The target is an XRE family transcriptional regulator from Bacillales, possibly a single domain of the full protein. The site is a patch of helices and adjoining loops where acidic and basic side chains surround a few nonpolar ones. The binder is an antibody Fv.

Target sequence: MRKIRNNLKSLLESKGWEQKKLSEVTGIREATISDMCRNINKMYSRQVLEKIADALEIDDINKIIEIENG

Starting design: VH: EVQLVESGPALVKPTQTLTLTCSFSGFSLSEKGVAISWIRQPPGKALEWLALIRPGVPKDYITYSSSLKTRLTISKDTSKSQVVLTMTNMDPVDTATYYCARTVHDPSSDSRIFDLWGRGTLVTVSS VL: QPVLTQPPSASGTPGQRVTISCSGSSSNIGKQAVSWYQQVPGTAPKLLIYGNNKRPSGVPDRFSGSKSATSASLAISGLQSEDEADYYCAANESSEADAIVFGGGTKLTVL

Residues are numbered sequentially along each chain; H: marks the heavy chain, L: the light chain, and target residues have no prefix. All structures, and every gain, loss or tie described here, are computed rather than measured.

At the start, H:R54 and H:R112 form salt bridges with E57, H:K32 with D59, and H:D110 with K15. H:Y61 rests on V25, D54 and A55, while L:A97 and L:D98 lie against W17. Each trial modifies the best design so far, called the incumbent.

## Trial 1: CDR-L3

Predicted binding after L:S94T/L:D98S is about unchanged. L:S94 only grazes S14, K15 and G16, whereas the threonine packs against K15. L:S98 gives up the aspartate's contact with W17 but hydrogen-bonds to the K15 backbone. These small exchanges may offset each other, and the starting design remains the incumbent.

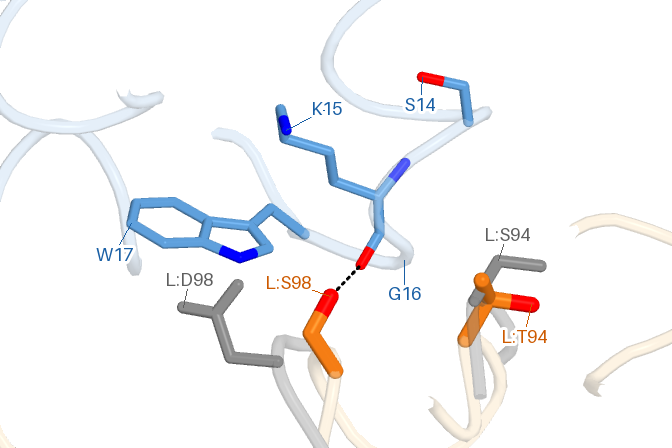
L:S94T/L:D98S, with old side chains in gray, new ones in orange, and target residues S14, K15, G16 and W17 in blue. In every panel, a dashed line is a polar contact in that particular model; some don't hold up in repeat predictions, and the text doesn't count them.

## Trial 2: CDR-H2

Once H:R54S/H:Y61R is made, the binder is expected to grip far more loosely. H:R54 pairs with E57 and hydrogen-bonds to the backbone of D54 and A55, a reach serine cannot match. H:Y61's packing surface is also replaced by a charged side chain. The variant has no reliable pose, so neither mutation can be singled out, and both are dropped.

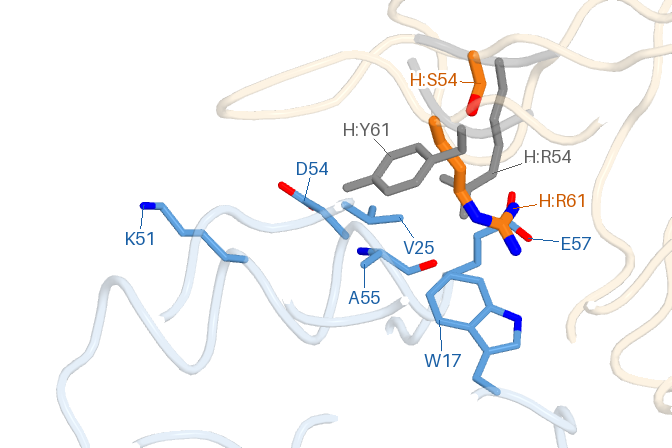
H:R54S/H:Y61R near V25, D54, A55 and E57.

## Trial 3: CDR-L3

For L:E93D, the predicted outcome is no real change in affinity. Neither side chain makes lasting contact with the target, so shortening it while keeping its charge probably matters little. The incumbent stays.

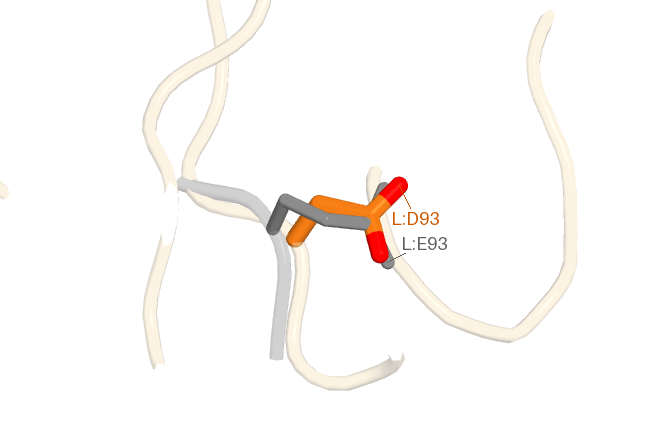
L:E93D, with no target residue near enough to draw.

## Trial 4: CDR-L3

Computed affinity after L:D98G stands about level with the incumbent's. The packing on W17 disappears, and glycine merely brushes K15. This suggests that the aspartate contributes little overall. The mutation is not kept.

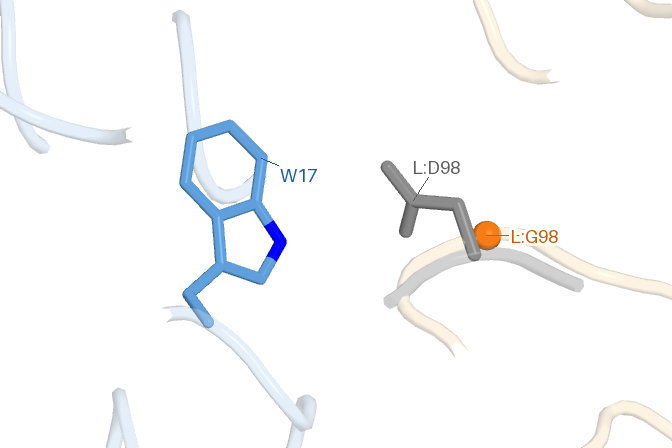
L:D98G beside W17.

## Trial 5: CDR-H2

Modelled binding after H:K59P is reduced, and the mutation is rejected. The lysine only skims E24 and V25, yet the proline variant cannot be placed with confidence. Proline may distort the loop by restricting its backbone, or the positive charge near E24 may be missed.

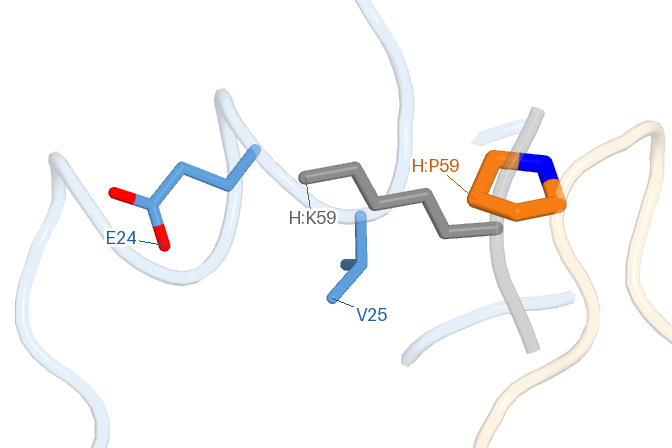
H:K59P near E24 and V25.

## Trial 6: CDR-H2 and CDR-L3

With H:R54Y/L:S94E, the binder is predicted to hold the target much more weakly, and no dependable pose emerges. Tyrosine is large but cannot reproduce arginine's salt bridge to E57. That is a plausible cause, although the new charge at the lightly engaged L:94 may contribute. Neither mutation survives.

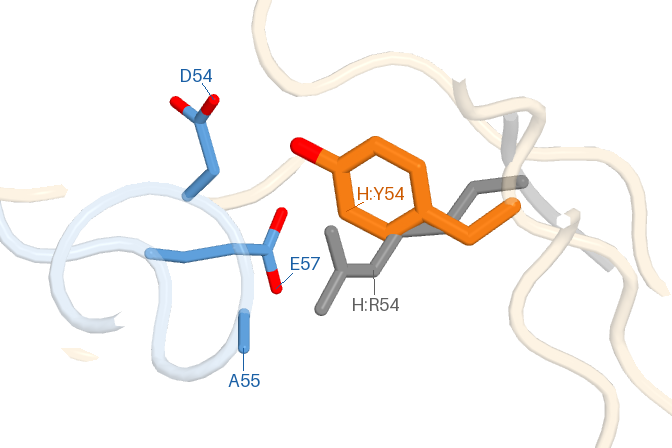
H:R54Y, laid onto the earlier design's pose, near D54, A55 and E57.

## Trial 7: CDR-H1 and CDR-L3

H:K32H/L:D98Q brings essentially no predicted change in affinity. At H:32, a salt bridge and packing with D59 become a hydrogen bond. L:Q98 leaves W17, packs on K15 and hydrogen-bonds to the backbone of S14 and K15. Either both positions are tolerant or a gain masks a loss. The incumbent is retained.

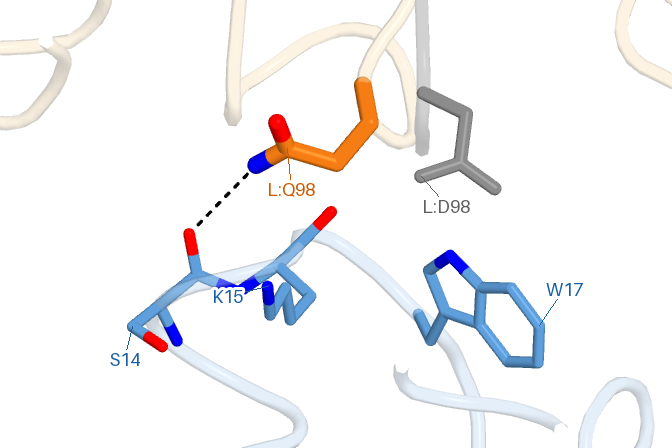
L:D98Q with S14, K15 and W17.

## Trial 8: CDR-H3

Expected affinity after H:D110S/H:R112N falls far below the incumbent's. The original residues form salt bridges with K15 and E57, respectively, and their neutral replacements yield no trustworthy pose. Charge pairing by this loop therefore seems important, though the two bridges are not tested separately. Both original residues stay.

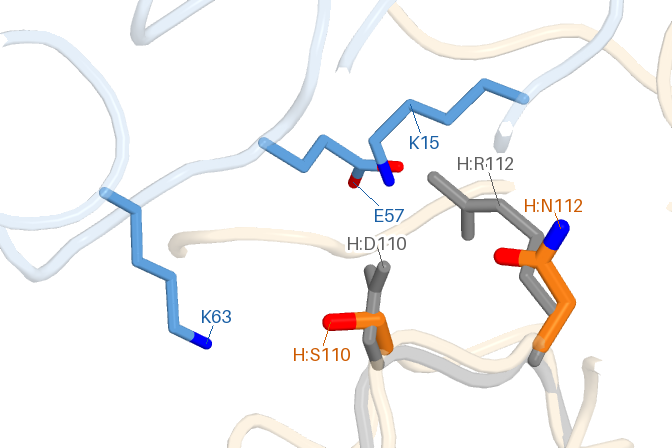
H:D110S/H:R112N, laid onto the earlier design's pose, near K15, E57 and K63.

## Trial 9: CDR-H2 and CDR-L3

Predicted binding after H:Y61S/L:E96Q is greatly improved, and this variant becomes the incumbent. Serine keeps only the V25 contact of the tyrosine, while L:Q96 grazes K15 and G16, where the glutamate had no steady partner.

Elsewhere, H:P58 gains packing on G27, H:K59 packs on E24, and the H:I62 backbone hydrogen-bonds to K21. H:K32 loses its packing on D59, and H:R54 its bond to the D54 backbone. Removing the bulky ring may let CDR-H2 settle differently, but the light-chain mutation could share the credit.

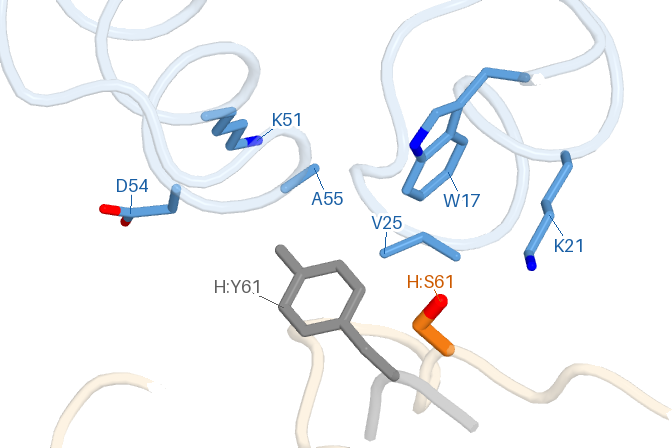
H:Y61S among W17, K21, V25, D54 and A55.

## Trial 10: CDR-H2

Once H:G56L is made, the binder is expected to grip more tightly, so the leucine is carried forward. Glycine hardly reaches V25, but leucine packs on V25, D54 and A55, the patch that H:Y61 once covered. H:R54 regains its bond to the D54 backbone, the H:V57 backbone bonds to K51, and H:S61 trades V25 packing for a hydrogen bond to K21. The gain belongs to this one mutation and probably comes from covering a partly nonpolar surface while steadying the loop.

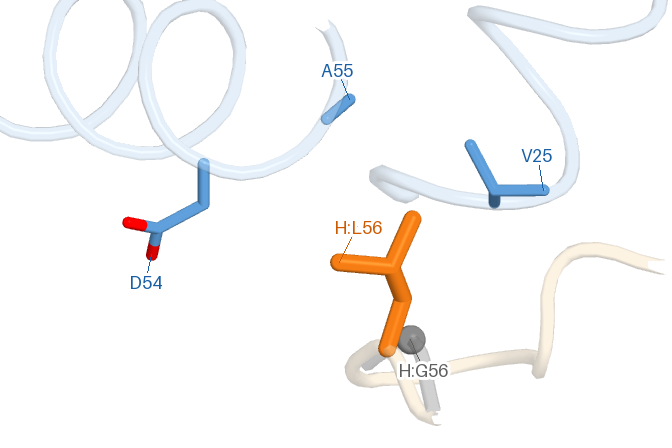
H:G56L against V25, D54 and A55.

## Trial 11: CDR-H2

For H:L56R/H:P58T, the predicted outcome is a large loss of affinity. Arginine still packs on V25 and adds a salt bridge and a hydrogen bond to D54, but gives up packing on D54 and A55. Threonine retains T26 and bonds to its backbone, while losing G27. The three hydrogen bonds gained in trial 10 vanish. New polar contacts apparently cannot compensate for a disturbed loop fit, and the pair is discarded.

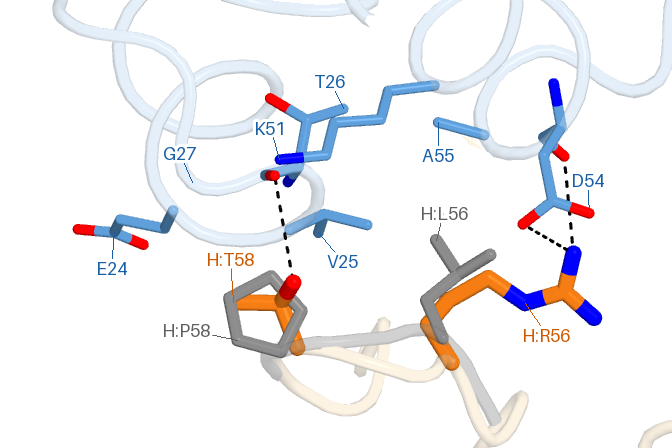
H:L56R/H:P58T near V25, T26, G27, D54 and A55.

## Trial 12: CDR-H3 and CDR-L3

Computed affinity after H:R112K/L:N92L stands above the incumbent's, and both mutations are adopted. Lysine preserves the salt bridge to E57, and L:92 has no stable target contact before or after. The contacts do not explain the gain or show which mutation supplies it.

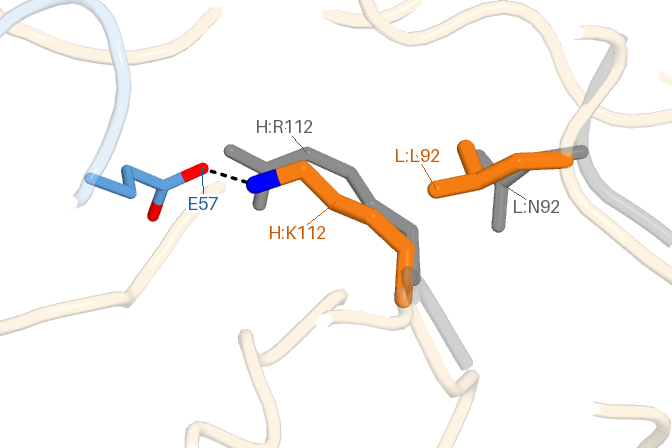
H:R112K/L:N92L, with E57 drawn.

## Trial 13: CDR-L3

Modelled binding after L:S94G is much the same. By now L:S94 shares a backbone-to-backbone hydrogen bond with G16, which glycine keeps, and L:K31 gains a bond to the S14 backbone. A main-chain contact can outlast the side chain, which likely explains the tolerance. The incumbent keeps its serine.

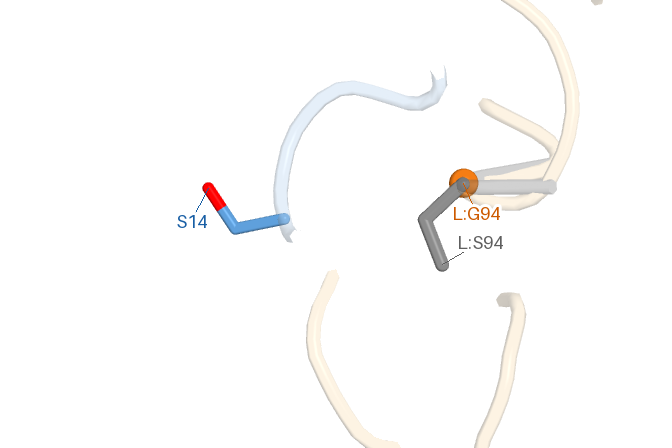
L:S94G near S14.

## Trial 14: CDR-H2 and CDR-L3

With H:L56N/L:S94F, the binder is predicted to grip more loosely. Polar asparagine holds none of leucine's contacts, and phenylalanine packs on K15 in place of the G16 backbone bond. CDR-H2 rearranges: H:P58 moves from G27 to K51, H:K59 shifts its packing from E24 to V25 and bonds to that backbone, and H:V57 releases K51. Losing the leucine is a likely cost, given trial 10, but the phenylalanine may add to it. Both are rejected.

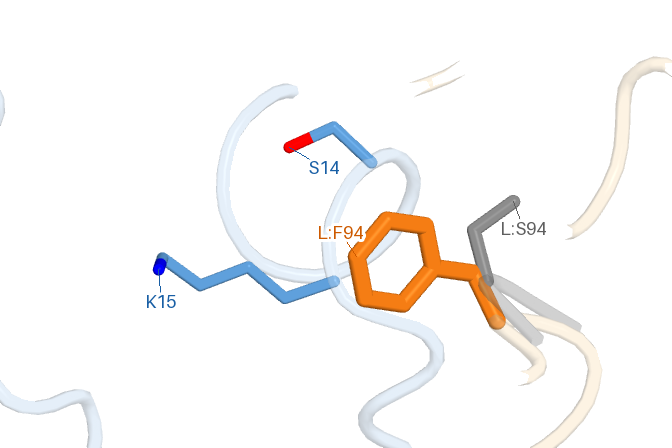
L:S94F beside S14 and K15.

## Trial 15: CDR-H2 and CDR-H3

H:S61Y/H:K112R, which restores two starting residues, brings a large predicted loss of affinity and is not kept. Arginine maintains the E57 salt bridge. Tyrosine packs on W17, K21 and V25 but forfeits serine's hydrogen bond to K21. Bonds from H:V57 to K51, H:T63 to K21 and L:S94 to G16 also disappear. Together with trial 9, this suggests that the ring obstructs a better fit, although H:61 never changes alone.

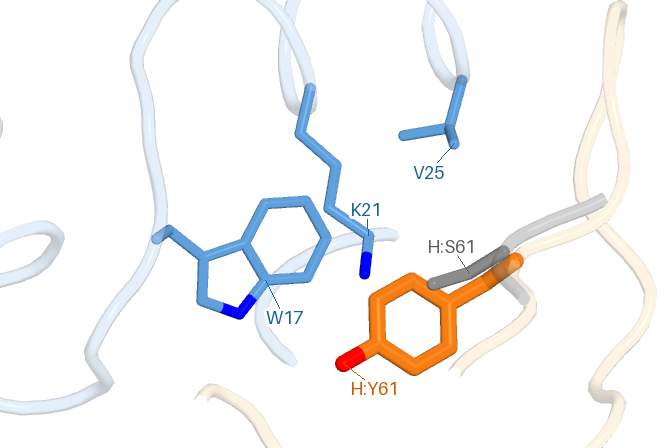
H:S61Y against W17, K21 and V25.

## Trial 16: CDR-H2 and CDR-H3

Expected affinity after H:R54W/H:K112R lies far below the incumbent's, and the variant has no credible pose. Tryptophan, like serine and tyrosine, lacks the charge that pairs with E57. Arginine at H:112 supported a pose in earlier designs, so suspicion falls mainly on H:54. The incumbent stands.

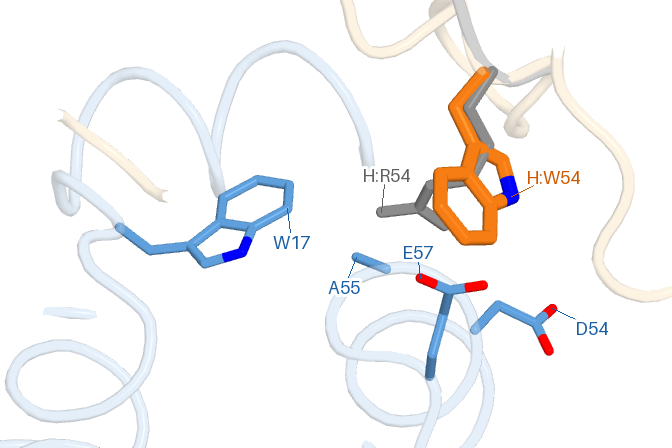
H:R54W, laid onto the earlier design's pose, near W17, D54, A55 and E57.

## The resulting design

The best design is the one from trial 12, carrying H:G56L/H:Y61S/H:R112K/L:N92L/L:E96Q. Its interface is modelled with confidence, and its predicted binding is far better than that of the starting design.

Final sequence: VH: EVQLVESGPALVKPTQTLTLTCSFSGFSLSEKGVAISWIRQPPGKALEWLALIRPLVPKDSITYSSSLKTRLTISKDTSKSQVVLTMTNMDPVDTATYYCARTVHDPSSDSKIFDLWGRGTLVTVSS VL: QPVLTQPPSASGTPGQRVTISCSGSSSNIGKQAVSWYQQVPGTAPKLLIYGNNKRPSGVPDRFSGSKSATSASLAISGLQSEDEADYYCAALESSQADAIVFGGGTKLTVL

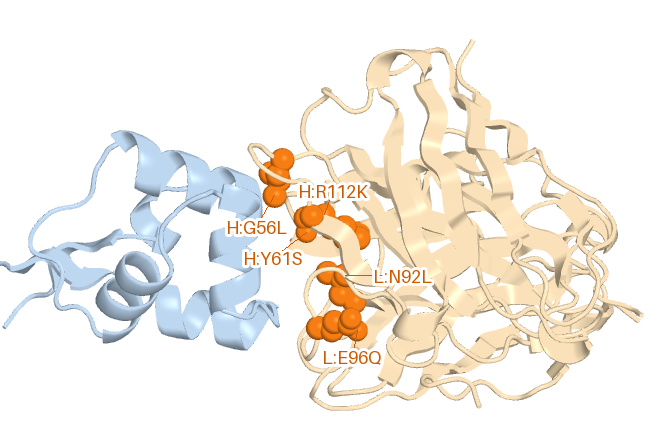
The whole final complex, with the target in pale blue, the binder in pale orange, and side chains that differ from the start as orange spheres.

## What this target wants

The predictions favor positive charge around E57, supplied by H:R54 and H:K112, and an acidic H:D110 facing K15. Arginine suits H:54 because it also reaches the backbone of D54 and A55; every replacement fares badly, though always alongside a second mutation. H:K59 and H:K32 add salt bridges to E24 and D59, with H:32 appearing more tolerant.

They also favor a closely fitted CDR-H2: nonpolar leucine at H:56 over V25, D54 and A55, proline at H:58 against T26 and G27, and a small polar serine at H:61, which joins H:T63 and the H:I62 backbone in bonding to K21. CDR-L3 meets G16 through the backbones of L:94 and L:97 and accepts several side chains at L:98, where the remaining aspartate sits near the like-charged E57.

On these predictions, the changes to avoid are removing the charge at H:54, neutralizing H:110 and H:112 together, and placing proline at H:59. Polar or charged residues at H:56 and a bulky ring at H:61 are also suspect, since the contacts they add, if any, come with the loss of hydrogen bonds elsewhere in the interface.